# Fitting an antibody to the helices and loops of a winged helix protein

The target, a winged helix-turn-helix DNA-binding domain containing protein, offers a site where aromatic and aliphatic side chains on helices adjoin loops bearing arginines. A binder must cover the nonpolar surface while leaving the charged groups with water or a suitable partner. The binder here is an antibody Fv, numbered sequentially along each chain. All structures and effects on binding are computed from predicted interfaces, not measured.

Target: MVGPGLTPTDTANVLFQAWTRPFAIQSDFARLNAAVIAMAASDGLITTRLAAGLYGRRWLITPTGLRRLYVLWAEHGGQPETIEEPSDAE

Starting antibody: VH: EVQLQQSGTVLARPGASVKMSCEASGYGSLYHRIHWLKKRPGQGLEWIGTIIPIVDYTSYNQRFKGKAKLTAVTSTSTAYMELSSLTNEDSAVYYCTRHDLGIGYKDEFDYWGQGTTLTVSS VL: DIQMTQTTSSLSASLGDRVTISCRASQDIGNELTWYQQKPDGTVKLLIYYTSQLVSGVPSRFSGSGSGTDYSLTISNLEQEDVANYFCQQSDDDPYTFGGGTKLEIK

Co-folded model of the target and the binder:
């Protein structure tokens, strides 16, 4: 589901980041993508859960999230080759 | 059951290149992350990089950019690492590893190949 | 890079002992600390993730603790099968980095 101000590309980017490089809940990436993250977490696509009753500090993709990412790629494009490599200047 | 079978011991001369393999088996084995690690005697492990074969996504430790190149062939469920411009510093045991549940977990190395020994000598 | 230090490179203990292996990070890693066991035959097993979360199938005599920069693996009631190299790994920041290991022997 895509709400106002949320695009399939924005959602795919958040899901891909959670899959390849789990990102901190308190990070610039998270703040810039707050609406997408709220939707994705509510839909069970990403989680901070590490175990029963234990929650970490990073967003991780779930199996449901990964399936959704493939659907989004199939429907809207934005496959991995369109995602830039991290900067060398880390 | 997930198994990671690595290619055999390599003897190489300085300046050469070597390509080693990591064949994964088990359900869905190549859509998870495959990590490559370097182990020199008396030193801790070093992370070289990560590949997600099904989407051909790679990420490298900056110290290994230009030294290591990660590729994969999904039809054979095999990941590859090529090391170029070999020196004595490249002599090590190299491991490939895979997360059992790389989805919903952090990057834990929960399945390990047996290691490939590379010896670089003149 | 975050440096991970295990100052004890080898440790000898008796069957039934409690041993503690330390791992220190060069900066706060937010409990993103993993422990591995490498047996003498070379096989590696994940023991603990996120400082204290025991992986399914790992005996409960293994436990982890710590926070910030200081982390520990404790093995209680030491058994012969616990002879191994134990190393830590941080996953808080790229590149992932590892401790040098602590070899545990039974005397």
């Amino acid at each position: 589901m895509v709400g106002p101000g949320l695009t399939p590309t924005d959602t795919a980017n958040v899901l891909f980041q959670a899959w390849t490089r789990p990102f901190a809940i308190q990070s610039d990436f998270a703040r810039l993508n707050a609406a997408v993250i709220a939707m994705a977490a509510s839909d069970g696509l990403i989680t901070t859960r590490l175990a029963a009753g234990l929650y970490g500090r990073r967003w991780l993709i779930t199996p449901t999230g990964l399936r959704r990412l493939y659907v989004l790629w199939a429907e809207h494009g934005g496959q991995p080759e369109t995602i830039e490599e991290p900067s060398d200047a880390e | 059951e997930v198994q990671l079978q690595q290619s055999g011991t390599v003897l190489a001369r300085p300046g050469a290149s070597v390509k080693m393999s990591c064949e994964a088996s088990g359900y869905g084995s190549l859509y998870h992350r495959i990590h490559w690690l370097k182990k020199r005697p008396g030193q801790g492990l070093e992370w070289i990089g990560t590949i997600i074969p099904i989407v051909d996504y790679t990420s490298y430790n900056q110290r290994f950019k230009g030294k290591a190149k990660l590729t994969a062939v999904t039809s054979t469920s095999t990941a590859y690492m090529e090391l170029s411009s070999l020196t004595n510093e490249d002599s090590a045991v190299y491991y490939c590893t895979r997360h059992d549940l790389g989805i919903g977990y952090k990057d834990e190395f929960d399945y390990w190949g047996q290691g490939t020994t590379l010896t670089v000598s003149s | 890079d975050i440096q991970m230090t295990q100052t004890t490179s080898s440790l000898s203990a008796s069957l039934g002992d409690r041993v503690t292996i330390s791992c220190r990070a060069s900066q706060d890693i937010g409990n993103e600390l993993t422990w591995y066991q490498q047996k003498p035959d070379g096989t590696v097993k994940l023991l603990i993730y996120y400082t204290s979360q025991l992986v399914s199938g790992v005996p409960s005599r293994f436990s982890g603790s710590g926070s910030g920069t200081d982390y520990s693996l404790t093995i209680s009631n030491l058994e012969q099968e616990d002879v191994a190299n134990y190393f830590c790994q941080q996953s808080d920041d790229d590149p992932y980095t590892f401790g040098g290991g602590t070899k545990l022997e039974i005397k």

Antibody residues are marked heavy or light, and all others belong to the target. Each trial mutates the parent, meaning the best design so far.

## The light chain contacts and CDR-H2

Trial 1 changes Y to T at light position 49, and predicted binding is unchanged. This framework tyrosine hydrogen bonds to the backbone of L50, whereas threonine makes no lasting contact and the antibody shifts. The bond appears dispensable in this setting, but the parent keeps tyrosine.

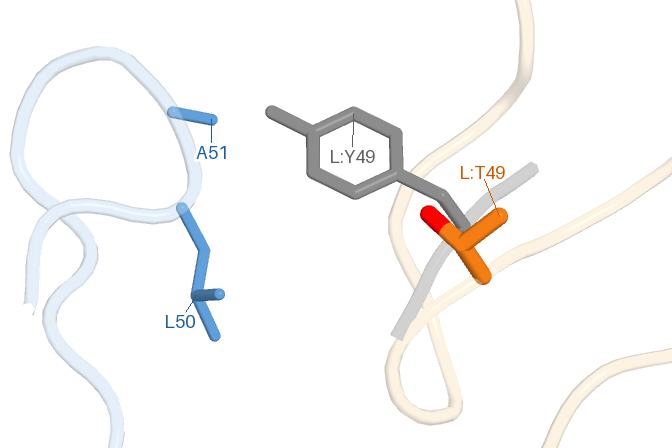
Y to T at light position 49 is shown beside L50 and A51, with the old side chain gray, the new one orange and target residues blue. The close-ups each come from a single predicted structure, whose polar contacts are dashed; the discussion ignores those that don't recur across predictions.

Trial 2 combines I to W at heavy position 52 with Q to M at light position 53, and predicted affinity falls sharply. In the parent, heavy I52 rests against W19 and T20, and light Q53 against L54. The variant cannot be placed reliably. Tryptophan may be too bulky here, but neither mutation is tested alone, and both are dropped.

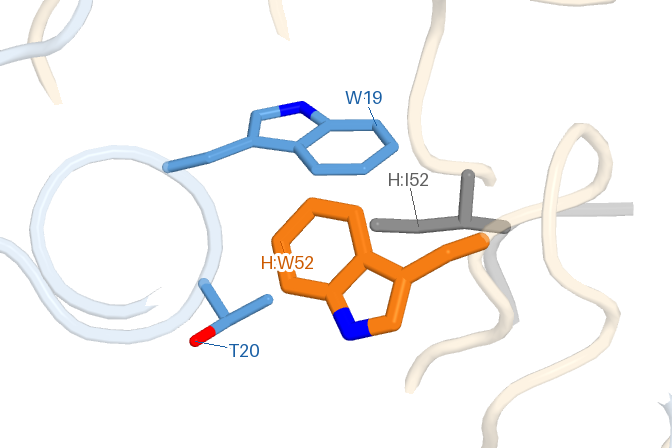
I to W at heavy position 52 is shown with target W19 and T20.

Trial 3, V to D at heavy position 55, is predicted to weaken binding. Valine sits among F16, W19, W73 and P80, and no dependable arrangement emerges with aspartate. Burying a carboxylate among these rings probably costs hydration without supplying a countercharge. Valine stays.

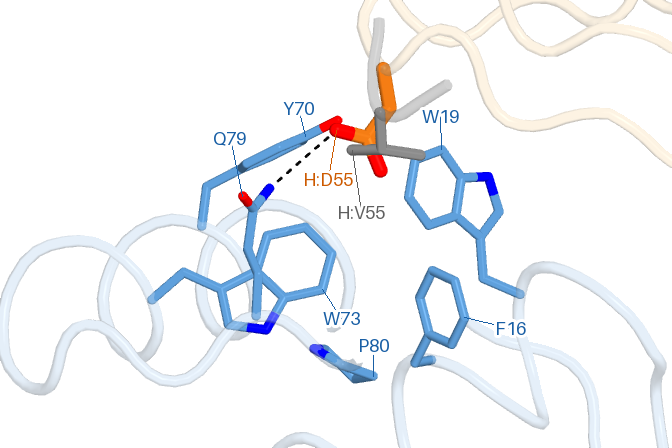
V to D at heavy position 55 is shown with target F16, W19, Y70, W73, Q79 and P80.

In trial 4, S to T at light position 91 leaves predicted affinity about level. Although the antibody shifts, either residue only grazes R58, so the added methyl group seems to find little to cover. The parent is retained.

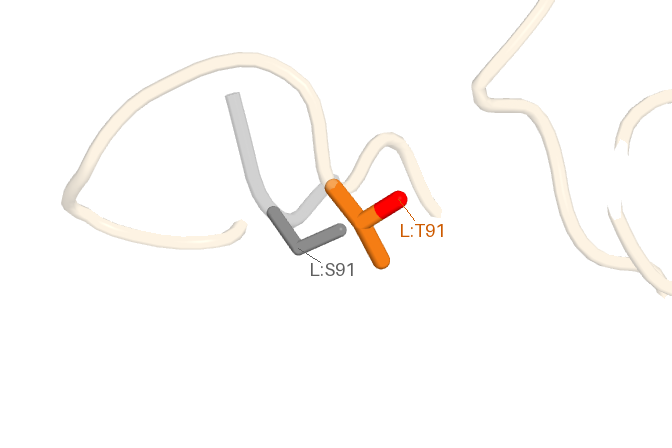
S to T at light position 91 is shown with no target residue near enough to draw.

## CDR-H1 beside W19

Trial 5 changes Y to D at heavy position 31 and is predicted to strengthen binding. Tyrosine only brushes W19, and aspartate has no consistent partner. The antibody moves, bringing heavy L101 against L66, while heavy I52 leaves T20 and heavy I103 leaves P63. Direct contacts at the mutated position do not explain the gain, which may come from this repositioning. The variant becomes the parent.

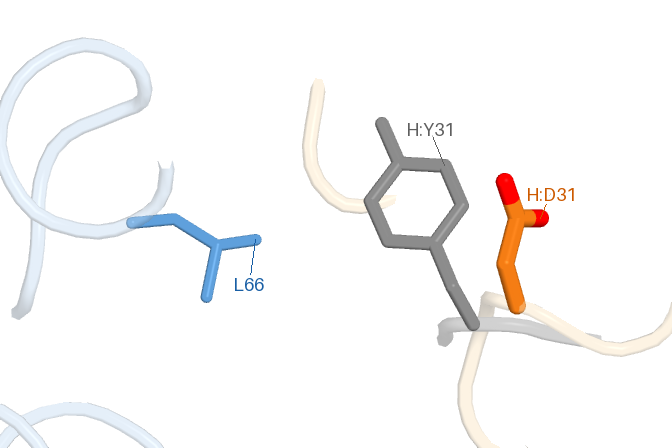
Y to D at heavy position 31 is shown with target L66.

With R to Y at heavy position 33, trial 6 is predicted to bind worse. Tyrosine preserves arginine's hydrogen bond to the W19 backbone and also lies against that residue. In the shifted complex, heavy I52 regains T20 and light S91 forms a backbone hydrogen bond with R58. However, heavy I54 leaves Y70, and R58 loses its packing with light E32 and its salt bridge with light D92. These losses may outweigh the gains, and arginine is kept.

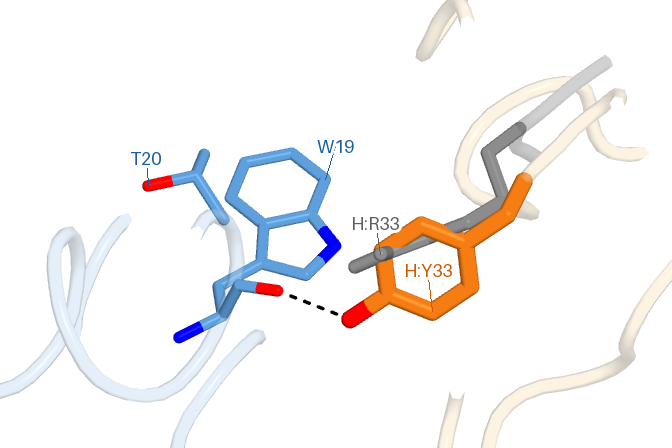
R to Y at heavy position 33 is shown with target W19 and T20.

Trial 7 changes R to S at heavy position 33, and predicted binding is greatly reduced. The prediction settles on no trustworthy complex, so the new contacts are unknown. Serine may be too short to reach W19 as arginine and tyrosine do. The mutation is discarded.

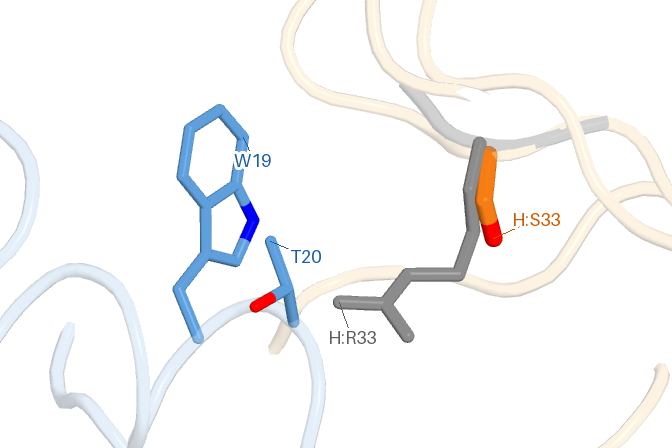
R to S at heavy position 33 is shown with target W19 and T20, the variant overlaid on the parent's pose.

Trial 8 pairs R to Y at heavy position 33 with S to E at light position 91, and predicted affinity falls. Tyrosine again meets W19 and bonds to its backbone. Glutamate, replacing a serine with no stable contact, only skims R58 and forms no salt bridge. The added charge does not appear to compensate for the tyrosine, and neither mutation is kept.

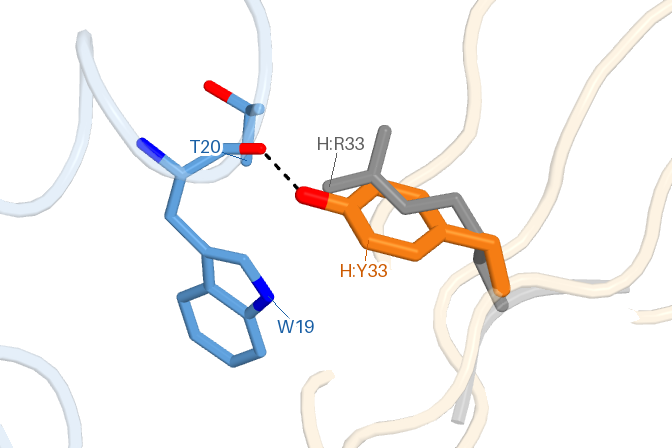
R to Y at heavy position 33 is shown in the double mutant with target W19 and T20.

## The Y70 helix and the L50 loop

Trial 9 changes I to L at heavy position 54, and predicted affinity rises. Isoleucine contacts Y70, while leucine reaches both Y70 and W73, plausibly because its branch lies farther from the backbone. As the antibody adjusts, heavy H32 gains packing and a backbone hydrogen bond with Y70, and heavy R33 settles against W19, although heavy Y57 loses T20. Heavy L54 joins heavy D31 in the parent.

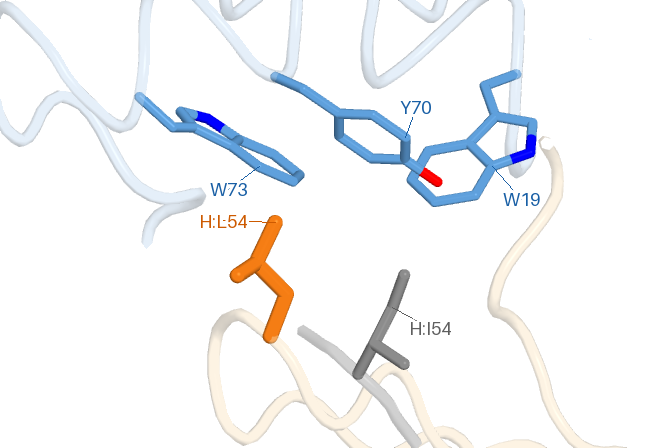
I to L at heavy position 54 is shown with target W19, Y70 and W73.

Trial 10 combines L to Y at heavy position 54 with Y to F at heavy position 57 and is predicted to weaken binding. The new tyrosine loses W73 and scarcely meets Y70, while phenylalanine keeps F16 but trades P80 for T20. The complex shifts, separating heavy H32 from Y70 and heavy L30 from P63. A rigid ring may fit beside Y70 less well than leucine, but the two effects cannot be separated. The parent stands.

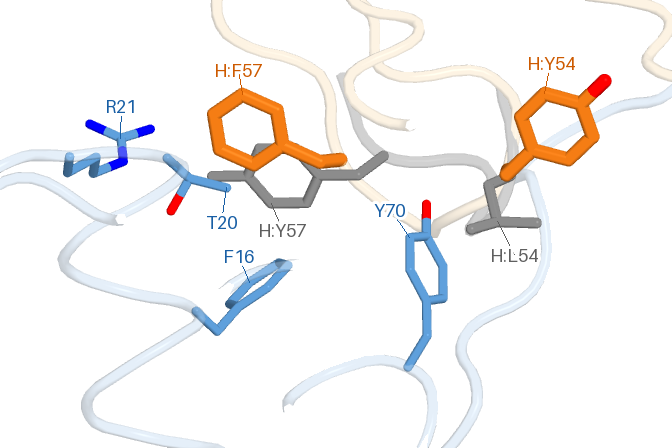
L to Y at heavy position 54 and Y to F at heavy position 57 are shown with target F16, T20, R21 and Y70, the parent overlaid on the new pose.

In trial 11, Y to F at light position 49 reduces predicted binding. Without the hydroxyl, the ring loses its bond to the L50 backbone and makes only glancing contact with L50 and A51. The antibody moves, and heavy L30 and heavy H32 lose packing with Y70, the latter also its hydrogen bond. Since threonine gives up the L50 bond without penalty in the starting design, the cost may lie in these distant losses and depend on the parent. Tyrosine remains.

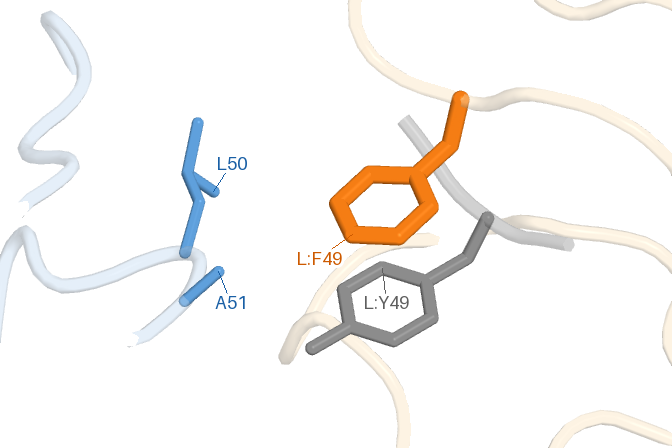
Y to F at light position 49 is shown with target L50 and A51.

Trial 12, L to Y at heavy position 30, is predicted to bind far worse. Leucine nestles among P63, L66, R67 and Y70 and makes a backbone hydrogen bond with Y70. Tyrosine holds none of these contacts. In the altered pose, heavy H32 loses Y70 and heavy I52 loses F16, while heavy I52 and heavy Y57 pick up T20. The larger side chain probably cannot fit leucine's place on this helix, and it is not adopted.

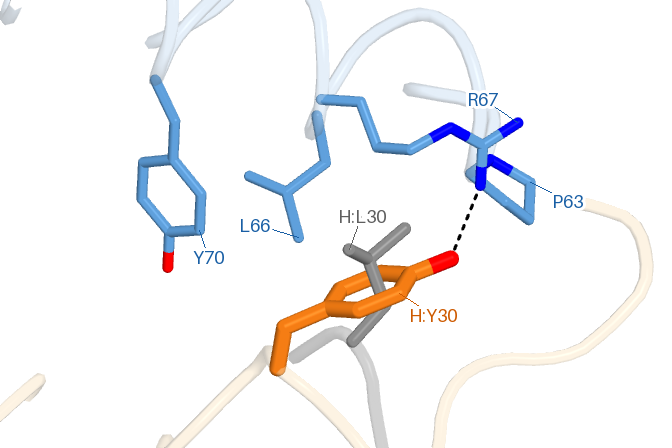
L to Y at heavy position 30 is shown with target P63, L66, R67 and Y70.

## CDR-H3 near R49, and the W19 surface

Trial 13 changes Y to K at heavy position 105 and Y to W at light position 96, and predicted binding is improved. Heavy Y105 leans on L60, but lysine has no persistent target contact, nor does either residue at light position 96. Meanwhile, heavy I103 gains packing with R49 and T62. The benefit may be indirect, through the shape of CDR-H3, and cannot be assigned to either mutation. Both are carried forward.

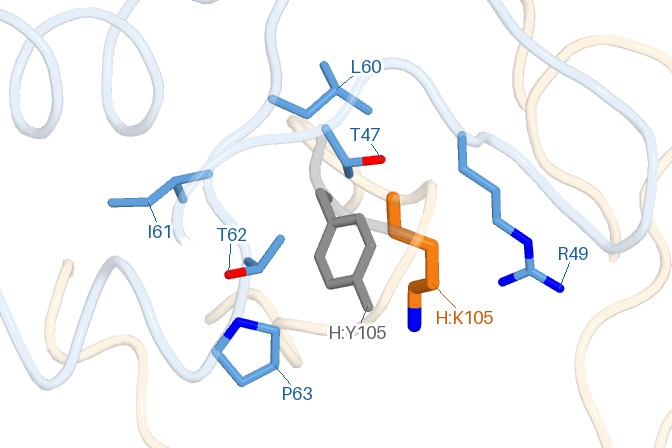
Y to K at heavy position 105 is shown with target T47, R49, L60, I61, T62 and P63.

After G to D at heavy position 104 in trial 14, predicted binding is essentially unchanged. Glycine lies at the fringe of R49, L50 and L60, whereas aspartate forms a salt bridge with R49 and rests against L50 and A51. Heavy D56 and heavy T58 add backbone hydrogen bonds with T82, but heavy I103 loses R49 and T62, and heavy K106 exchanges P22 for I61. Gains and losses seem to cancel, and the parent keeps glycine.

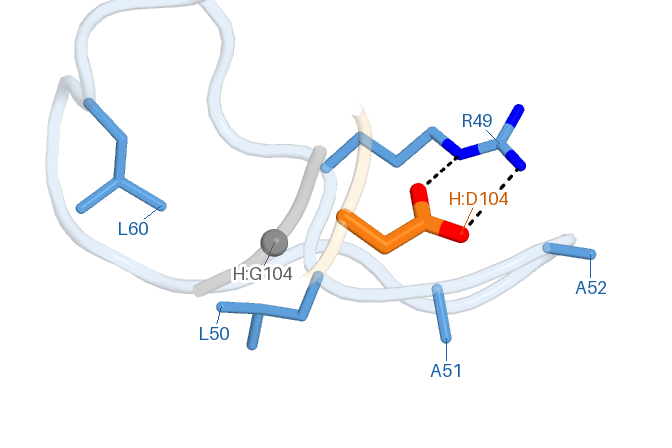
G to D at heavy position 104 is shown with target R49, L50, A51, A52 and L60.

Trial 15 joins D to H at heavy position 31 with I to L at heavy position 52, and predicted affinity falls steeply. In this parent, heavy D31 hydrogen bonds to W19 and lies against W19 and L66, while histidine only brushes these and Y70. Leucine keeps isoleucine's contact with W19 but loses F16. Heavy L30 also parts from P63, L66 and R67, which may outweigh new salt bridges from light E32 and light D92 to R57. Either mutation could be responsible, and both are dropped.

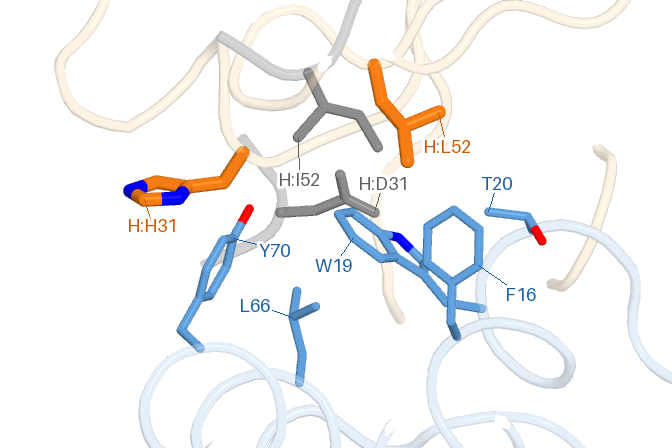
D to H at heavy position 31 and I to L at heavy position 52 are shown with target F16, W19, T20, L66 and Y70.

## The interface as a whole

The best design comes from trial 13 and is predicted to bind far better than the start, with a confidently modelled interface. It carries Y to D at heavy position 31, I to L at heavy position 54, Y to K at heavy position 105 and Y to W at light position 96.

Final antibody: VH: EVQLQQSGTVLARPGASVKMSCEASGYGSLDHRIHWLKKRPGQGLEWIGTIIPLVDYTSYNQRFKGKAKLTAVTSTSTAYMELSSLTNEDSAVYYCTRHDLGIGKKDEFDYWGQGTTLTVSS VL: DIQMTQTTSSLSASLGDRVTISCRASQDIGNELTWYQQKPDGTVKLLIYYTSQLVSGVPSRFSGSGSGTDYSLTISNLEQEDVANYFCQQSDDDPWTFGGGTKLEIK

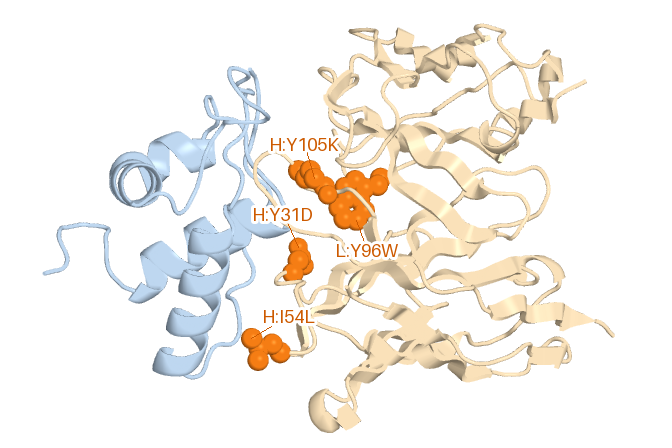
The final complex is shown with the target pale blue, the antibody pale orange and the mutated side chains as orange spheres.

The predictions favor aliphatic side chains against the helices: heavy L30 on the surface from P63 to Y70, heavy I52 on F16 and W19, heavy L54 on Y70 and W73, and heavy V55 on W73 and P80. Beside W19, they favor aspartate at heavy position 31 and arginine at heavy position 33. Along the loops, heavy L101 and heavy I103 add nonpolar packing, light Y49 offers a hydroxyl to the L50 backbone, and acidic light E32 and light D92 pair with R58, although of these only light Y49 is tested by mutation.

The predictions disfavor tyrosine at heavy position 30, serine or tyrosine at heavy position 33, aspartate at heavy position 55 and phenylalanine at light position 49. Large rings at heavy positions 52 and 54 are also suspect, though tested only alongside other mutations. A new hydrogen bond or salt bridge is not in itself enough to raise predicted affinity when packing is lost elsewhere.